# Designing a minibinder for Ligilactobacillus saerimneri acylphosphatase

Target acylphosphatase: MSLWDKLRAKFALPADYELQTPNLPHFNPNAPIIRQECFFSGQVQGVGFRFQTAELAQQLSLTGWVKNLDDGRVQAVFQGPSDKIAFIKKALAQRPYIKITHITSRKLAVIPDEHVFEPRY

Starting minibinder: SKAEISGVLSLIFNIIYRLVQQMEKNPGSEAMVKVVKEIMAILKQALEEASKEDRNEYIDELLSKMEEIINTDDHDEVLKKLKDLKALF

The predicted pose of the binder on its target:
Amino acid sequence: MSLWDKLRAKFALPADYELQTPNLPHFNPNAPIIRQECFFSGQVQGVGFRFQTAELAQQLSLTGWVKNLDDGRVQAVFQGPSDKIAFIKKALAQRPYIKITHITSRKLAVIPDEHVFEPRY
Amino acid sequence: SKAEISGVLSLIFNIIYRLVQQMEKNPGSEAMVKVVKEIMAILKQALEEASKEDRNEYIDELLSKMEEIINTDDHDEVLKKLKDLKALF
Repeated sequence: MSLWDKLRAKFALPADYELQTPNLPHFNPNAPIIRQECFFSGQVQGVGFRFQTAELAQQLSLTGWVKNLDDGRVQAVFQGPSDKIAFIKKALAQRPYIKITHITSRKLAVIPDEHVFEPRY
Repeated sequence: SKAEISGVLSLIFNIIYRLVQQMEKNPGSEAMVKVVKEIMAILKQALEEASKEDRNEYIDELLSKMEEIINTDDHDEVLKKLKDLKALF
């Protein structure tokens, strides 16, 4: 049994943690592929935002990255179907500990050959 | 992998958040400090294993702060260090 398996057994992931994992809706397979830069303001640093964003983006097969800024905001770039990008922003706003007060966004040109979503440090 | 590390860090954050709450609810508890240190050792080892191919300065800082907590016995100092660690997430 791995050390991670031992941790999971000892802490039996709380039911509220599992309930906080979003159920993925049906997405439109014809949604346009877009690239969007977002700046998140509020209680968004020191609350696991980057890592929850990366985990959710990977579940959604979005690509891009997420980074803490020195001014207290979080910057993220998402590439993928537009409805999945709208969904991840809504899902993050509903996570415990995260309190988004404002999002500014702009469209970027889609780039080829991006295959991962990763946090940046 | 980068996907694996993000999942590990998300789970570590959730555990750290709950440990802060438990420490605050149990001021001065030596038993709580012992539990926190045991859990921190497990988390540190899990992060070391998950990050062995993708180690960076950020991961090193997390591991260093985990080690500081493991080597601290005072309840108030453990709580302060745990909050400092939490702030990095």

Nothing here is measured in a lab: the structures are computed, and each effect is judged by how a prediction model rates the interface.

## 1. F13I

In binder helix 1, F13 rests against target V47, G48 and Y97. How does a smaller, branched isoleucine fare?

The mutant scores above the start and becomes the current lead. I13 trades target Y97 for G46, while binder N14 reaches Y97 instead. This glycine-rich target loop probably suits something less bulky than phenylalanine.

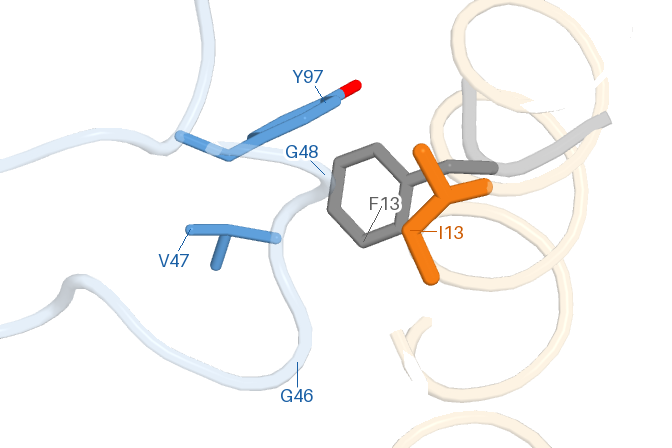
F13I beside target G46, V47, G48 and Y97, with the old side chain gray, the new one orange and target residues blue. In every panel, a dashed line is a polar contact in that particular model; the text follows the consensus of the predictions, so the two can differ.

## 2. V8M/K86Q/F89L

Binder V8 touches target W4. Near the binder's C-terminus, K86 hydrogen-bonds to the target's G46 backbone, and F89 meets target G46 and F51. What follows from swapping all three?

A large predicted loss follows, so the lead stays. No reliable binding arrangement emerges. The shorter side chains at 86 and 89 may loosen the hold around target G46, but no swap is isolated.

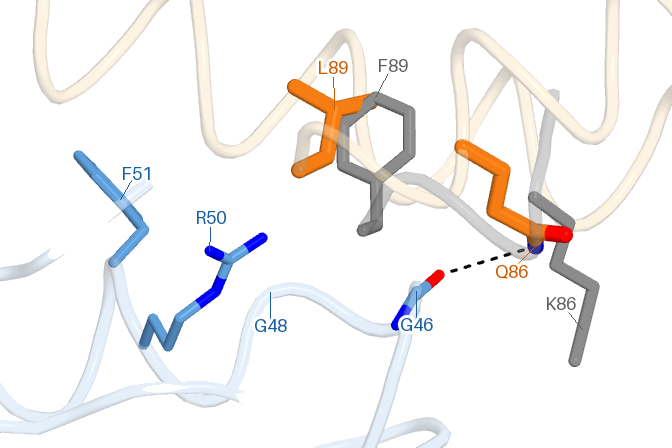
F89L and K86Q with target G46, G48, R50 and F51.

## 3. L9Q/Y58M

Binder L9 in helix 1 and Y58 in helix 3 both lean on target F51, and Y58 also meets target Y121. Do glutamine and methionine suit these spots?

The pair is predicted to be highly damaging and is dropped. The model cannot place the binder with confidence. Plausibly, a polar amide and the loss of a ring leave this aromatic patch poorly covered.

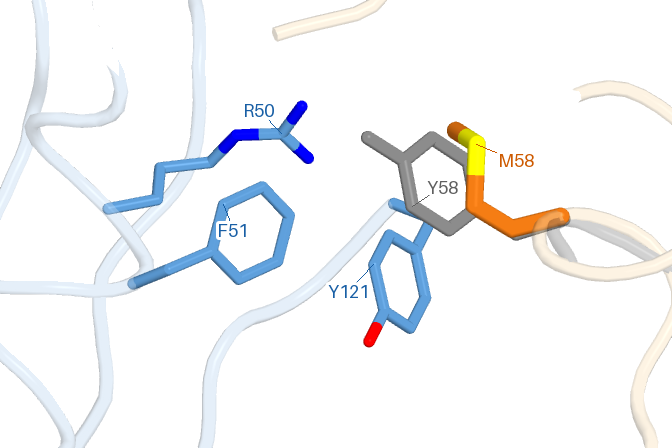
Y58M, overlaid on the earlier design's pose, with target R50, F51 and Y121.

## 4. A46I

A46, in binder helix 2, sits against target L3 and W4. What does extra bulk do here?

It is expected to help, and I46 joins the lead. Isoleucine touches the same two residues, probably covering them more fully, and binder I39 now reaches target L7.

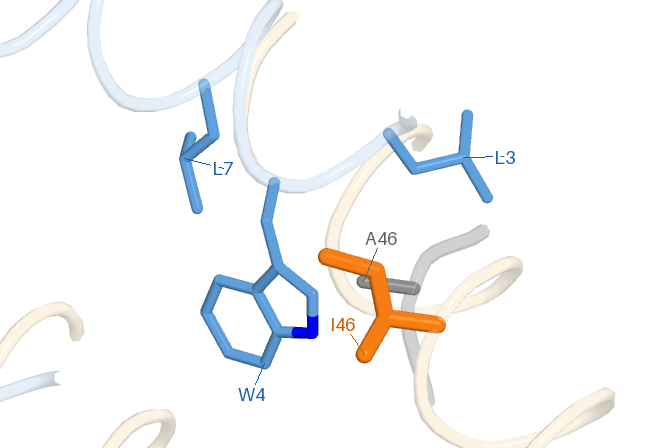
A46I with target L3, W4 and L7.

## 5. I13Q/I42M/Q45R

Binder I13 lines target G46, V47 and G48. In helix 2, I42 contacts target L3, L7 and K10, and Q45 contacts L3. How does this mutant compare?

It scores far below the current lead and is set aside. With no dependable complex to inspect, the cause is uncertain; burying a polar glutamine against the target loop is one possibility.

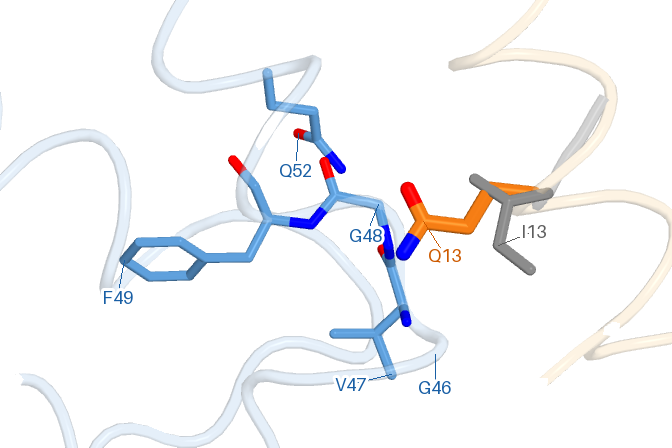
I13Q, overlaid on the earlier design's pose, with target G46, V47, G48, F49 and Q52.

## 6. S6I/I13A

On binder helix 1, S6 touches target F51, while I13 lies along the target's G46–G48 loop. What happens when one grows and the other shrinks?

The result is a predicted gain, and both swaps are kept. I6 spans target F51, A54, E55 and P119, whereas A13 only grazes the loop. Binder K2 loses its salt bridge to target E118. The broader packing at position 6 likely compensates, though either swap could contribute.

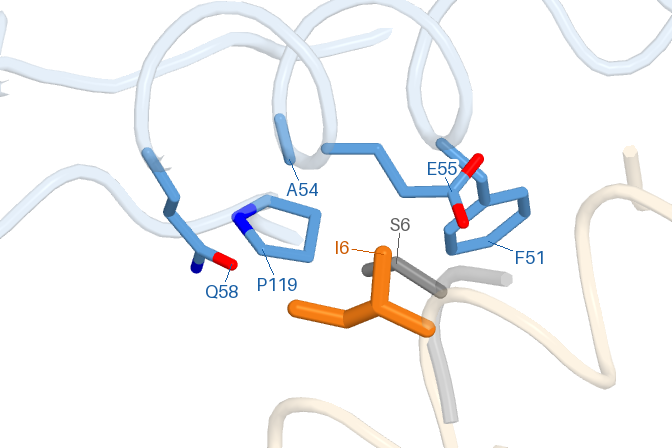
S6I with target F51, A54, E55, Q58 and P119.

## 7. L11Y/I15V/Y58G

Binder L11 meets target W4, binder I15 meets target L7 and L13, and binder Y58 meets target F51 and Y121. What comes of enlarging the first and trimming the others?

These swaps are expected to hurt badly, and none is kept. The binder's placement becomes uncertain. Glycine removes an aromatic contact and tends to destabilize helices, making it a suspect, though the other swaps may share the blame.

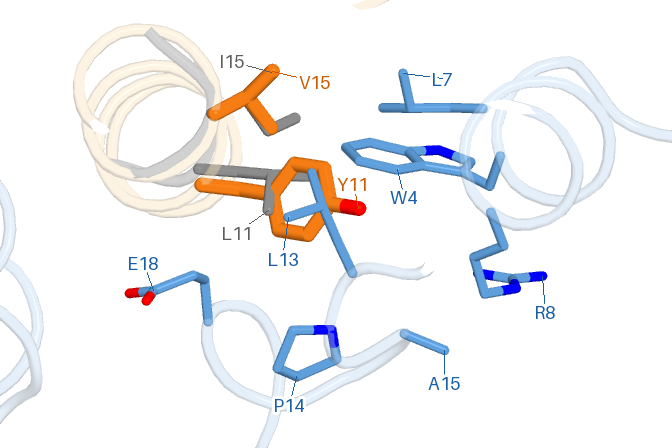
L11Y and I15V with target W4, L7, L13 and E18.

## 8. S10I/L11K

Midway along binder helix 1, S10 touches target F51 and hydrogen-bonds to target E55, while L11 rests on target W4. How does the target receive isoleucine and lysine?

The pair is predicted to be advantageous and enters the lead. I10 nestles against target F51, Q52 and E55. K11 still touches target W4 and adds a salt bridge to E18. Wider packing and complementary charge may both contribute.

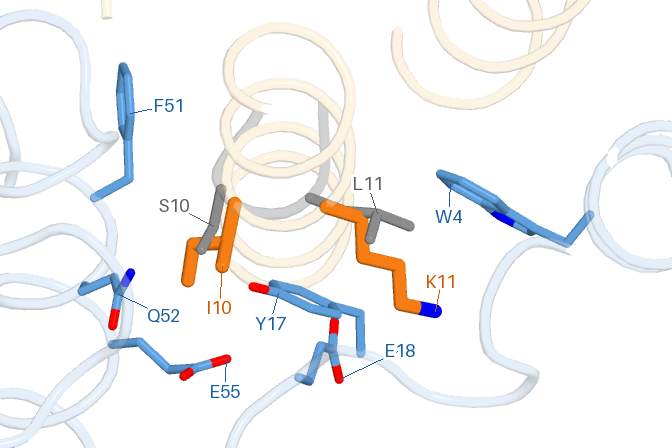
S10I and L11K with target W4, E18, F51, Q52 and E55.

## 9. K11I/Q45L

Binder K11 contacts target W4 and pairs with E18, while binder Q45 only brushes target L3. What if both turn hydrophobic?

The mutant scores below the current lead, which stands. I11 retains only target W4, and L45 finds no lasting partner. Removing the positive charge may be the cost, although Q45L cannot be ruled out.

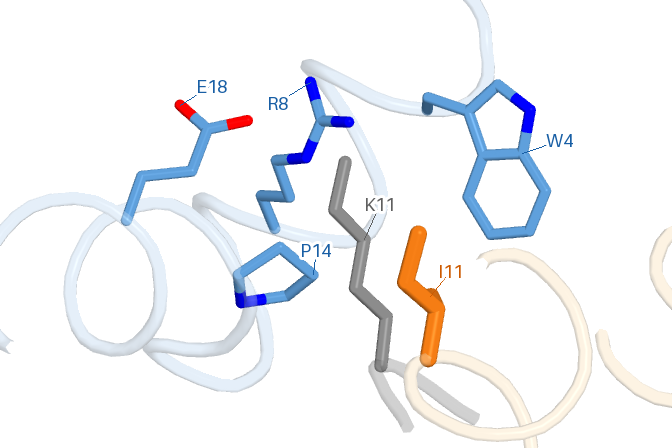
K11I with target W4, R8, P14 and E18.

## 10. I10E/L43A

Binder I10 lies against target F51, Q52 and E55, and L43 in helix 2 against target W4 and L7. What do glutamate and alanine bring?

They bring a large predicted loss and are discarded. E10 puts a negative charge near target E55, and A43 no longer holds any contact. Repulsion and lost packing are both likely causes.

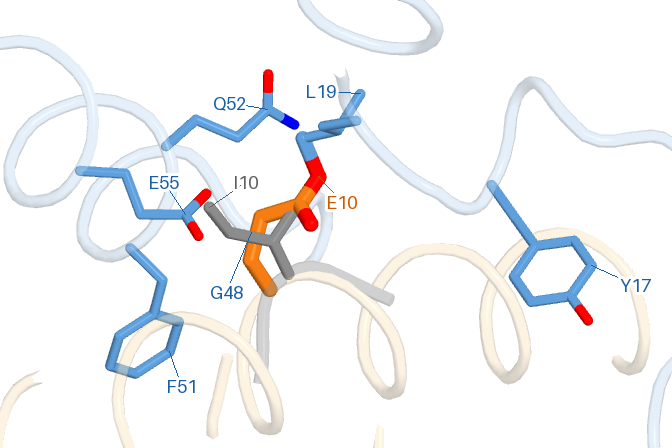
I10E with target L19, F51, Q52 and E55.

## 11. V8M/I42Y

Binder V8 touches target W4, and binder I42 touches target L3 and L7. Does enlarging both matter?

The swaps are predicted to be tolerated, scoring about level with the lead, which is retained. M8 only skims target W4, while Y42 adds target F11. These changes may offset each other, or both positions may simply be permissive.

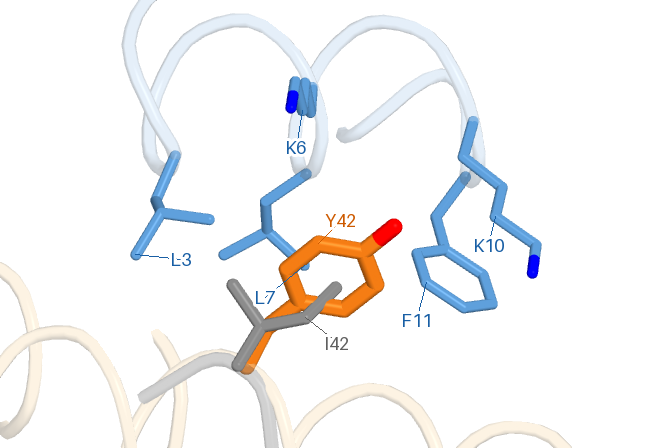
I42Y with target L3, K6, L7, K10 and F11.

## 12. N14M/K86Y

Binder N14 contacts target Y17 and Y97, while K86 in helix 4 hydrogen-bonds to the target's G46 backbone. How do less polar replacements perform?

They score far below the current lead and are not adopted. M14 keeps only target Y97, and Y86 touches target G46 without the hydrogen bond. Binder F89 also loses its backbone bond to target G48. Polar anchoring to this loop may matter, but so may N14.

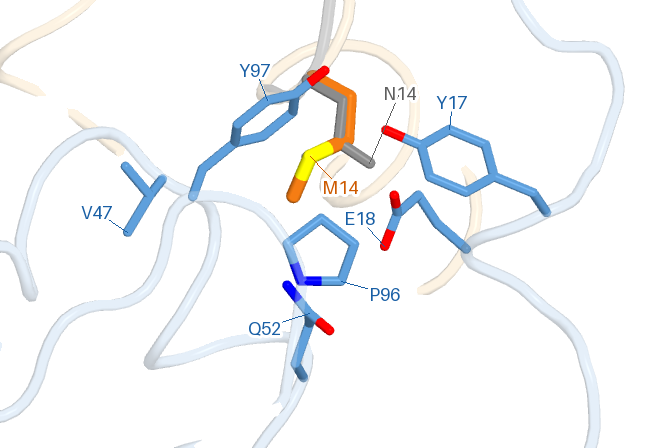
N14M with target Y17, V47, Q52 and Y97.

## 13. Y17H

The binder's own Y17, in helix 1, hydrogen-bonds to target Q43 and rests on target V47 and Y97. What does a smaller ring change?

The prediction hardly moves, and the lead keeps tyrosine. H17 contacts only target Y97, suggesting that the bond to Q43 is dispensable.

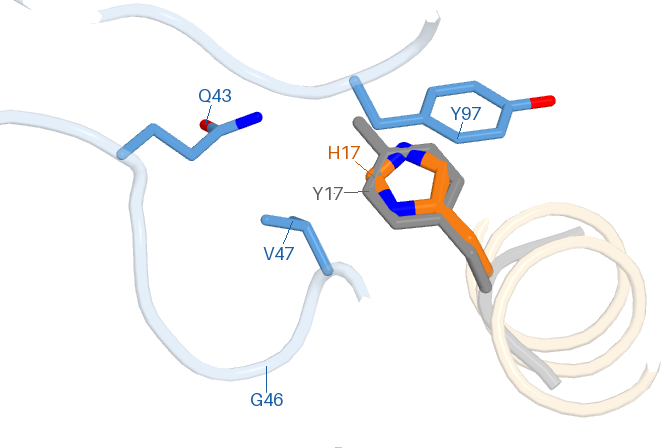
Y17H with target Q43, G46, V47 and Y97.

## 14. I12F/Y17V

Binder I12 scarcely reaches target W4, while binder Y17 engages target Q43, V47 and Y97. What if position 12 gains a ring and position 17 gives one up?

Neither gain nor loss is predicted, so the lead is unchanged. F12 settles against target W4 and V17 retains target V47 and Y97, but binder L43 leaves W4. The packing seems to be redistributed without improving.

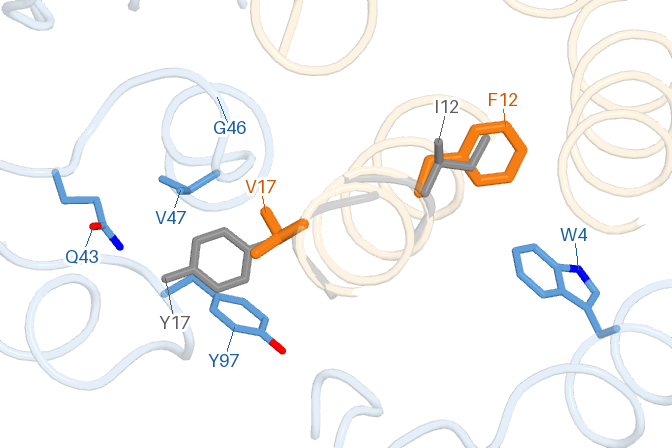
Y17V and I12F with target W4, Q43, V47 and Y97.

## 15. K11R

Binder K11 lies on target W4 and forms a salt bridge with target E18. How does arginine compare?

It is predicted to be tolerated but no better, and lysine stays. R11 contacts target W4 and Y17, lacks the salt bridge and approaches the positive target R8. The new packing may compensate; the bridge itself appears not to be essential.

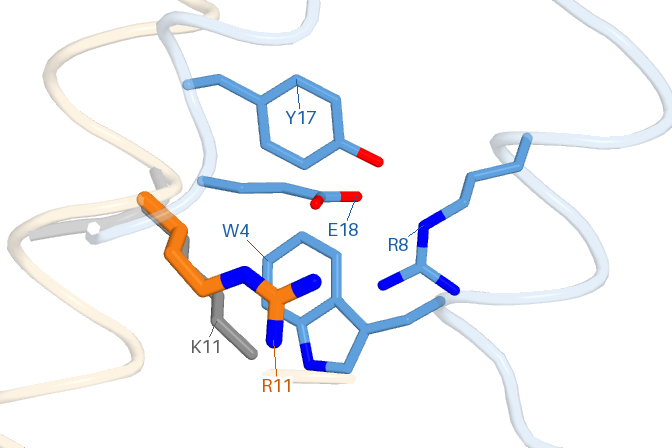
K11R with target W4, R8, Y17 and E18.

## 16. G7R/R18Y/K25A

Along binder helix 1, G7 grazes target E18 and E55, R18 touches target P14, and K25 has no consistent target partner. What do these three swaps do?

Together they are expected to help, and the mutant takes the lead. R7 reaches target L19, Y18 covers target L13 and P14, and A25 still lacks a partner. Extra loop packing, or a steadier helix without glycine, could explain the gain, but no swap can be credited alone.

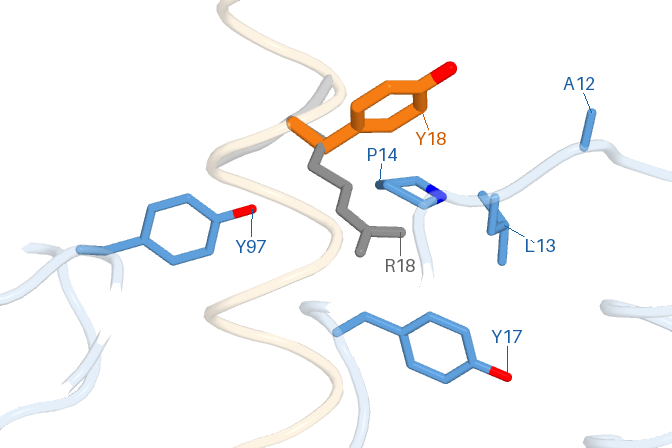
R18Y with target A12, L13, P14, Y17 and Y97.

## What this target wants

Mutant 16 is the best overall, scoring far above the start with a confidently predicted interface. It carries S6I/G7R/S10I/L11K/F13A/R18Y/K25A/A46I.

Final minibinder: SKAEIIRVLIKIANIIYYLVQQMEANPGSEAMVKVVKEIMAILKQILEEASKEDRNEYIDELLSKMEEIINTDDHDEVLKKLKDLKALF

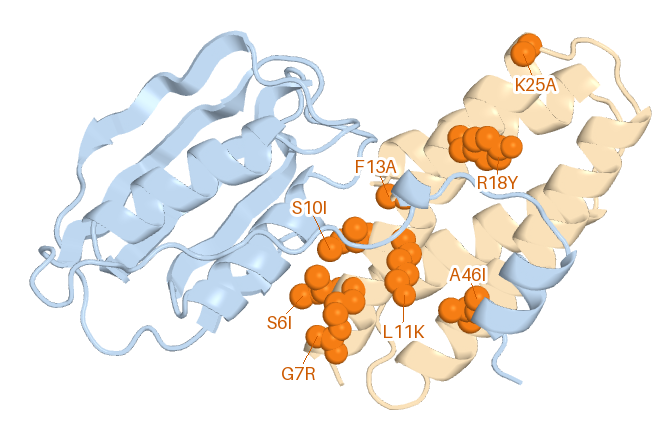
The whole final complex, with the target pale blue, the binder pale orange and side chains that differ from the start as orange spheres.

The predictions favor hydrophobic cover over two target patches. Around target F51, the binder supplies aliphatic I6, L9 and I10 and aromatic Y58 and F89. Along target L3, W4, L7 and F11, it supplies V8, V35, I39, I42, L43 and I46, with isoleucine preferred to alanine at 46.

Elsewhere on the binder, they favor a long, positive side chain at 11 and a modest nonpolar one at 13. They also support keeping N14, R7 and Y18, along with the hydrogen bonds from K86 and the C-terminal backbone to target G46, G48 and R50. Binder positions 8, 12, 17 and 42 allow some variety.

The predictions argue against a negative charge at binder position 10, glutamine at 9 or 13, stripping the side chain at 43 or 58, and replacing K86. Each of these warnings rests on combined swaps, so the individual costs remain uncertain.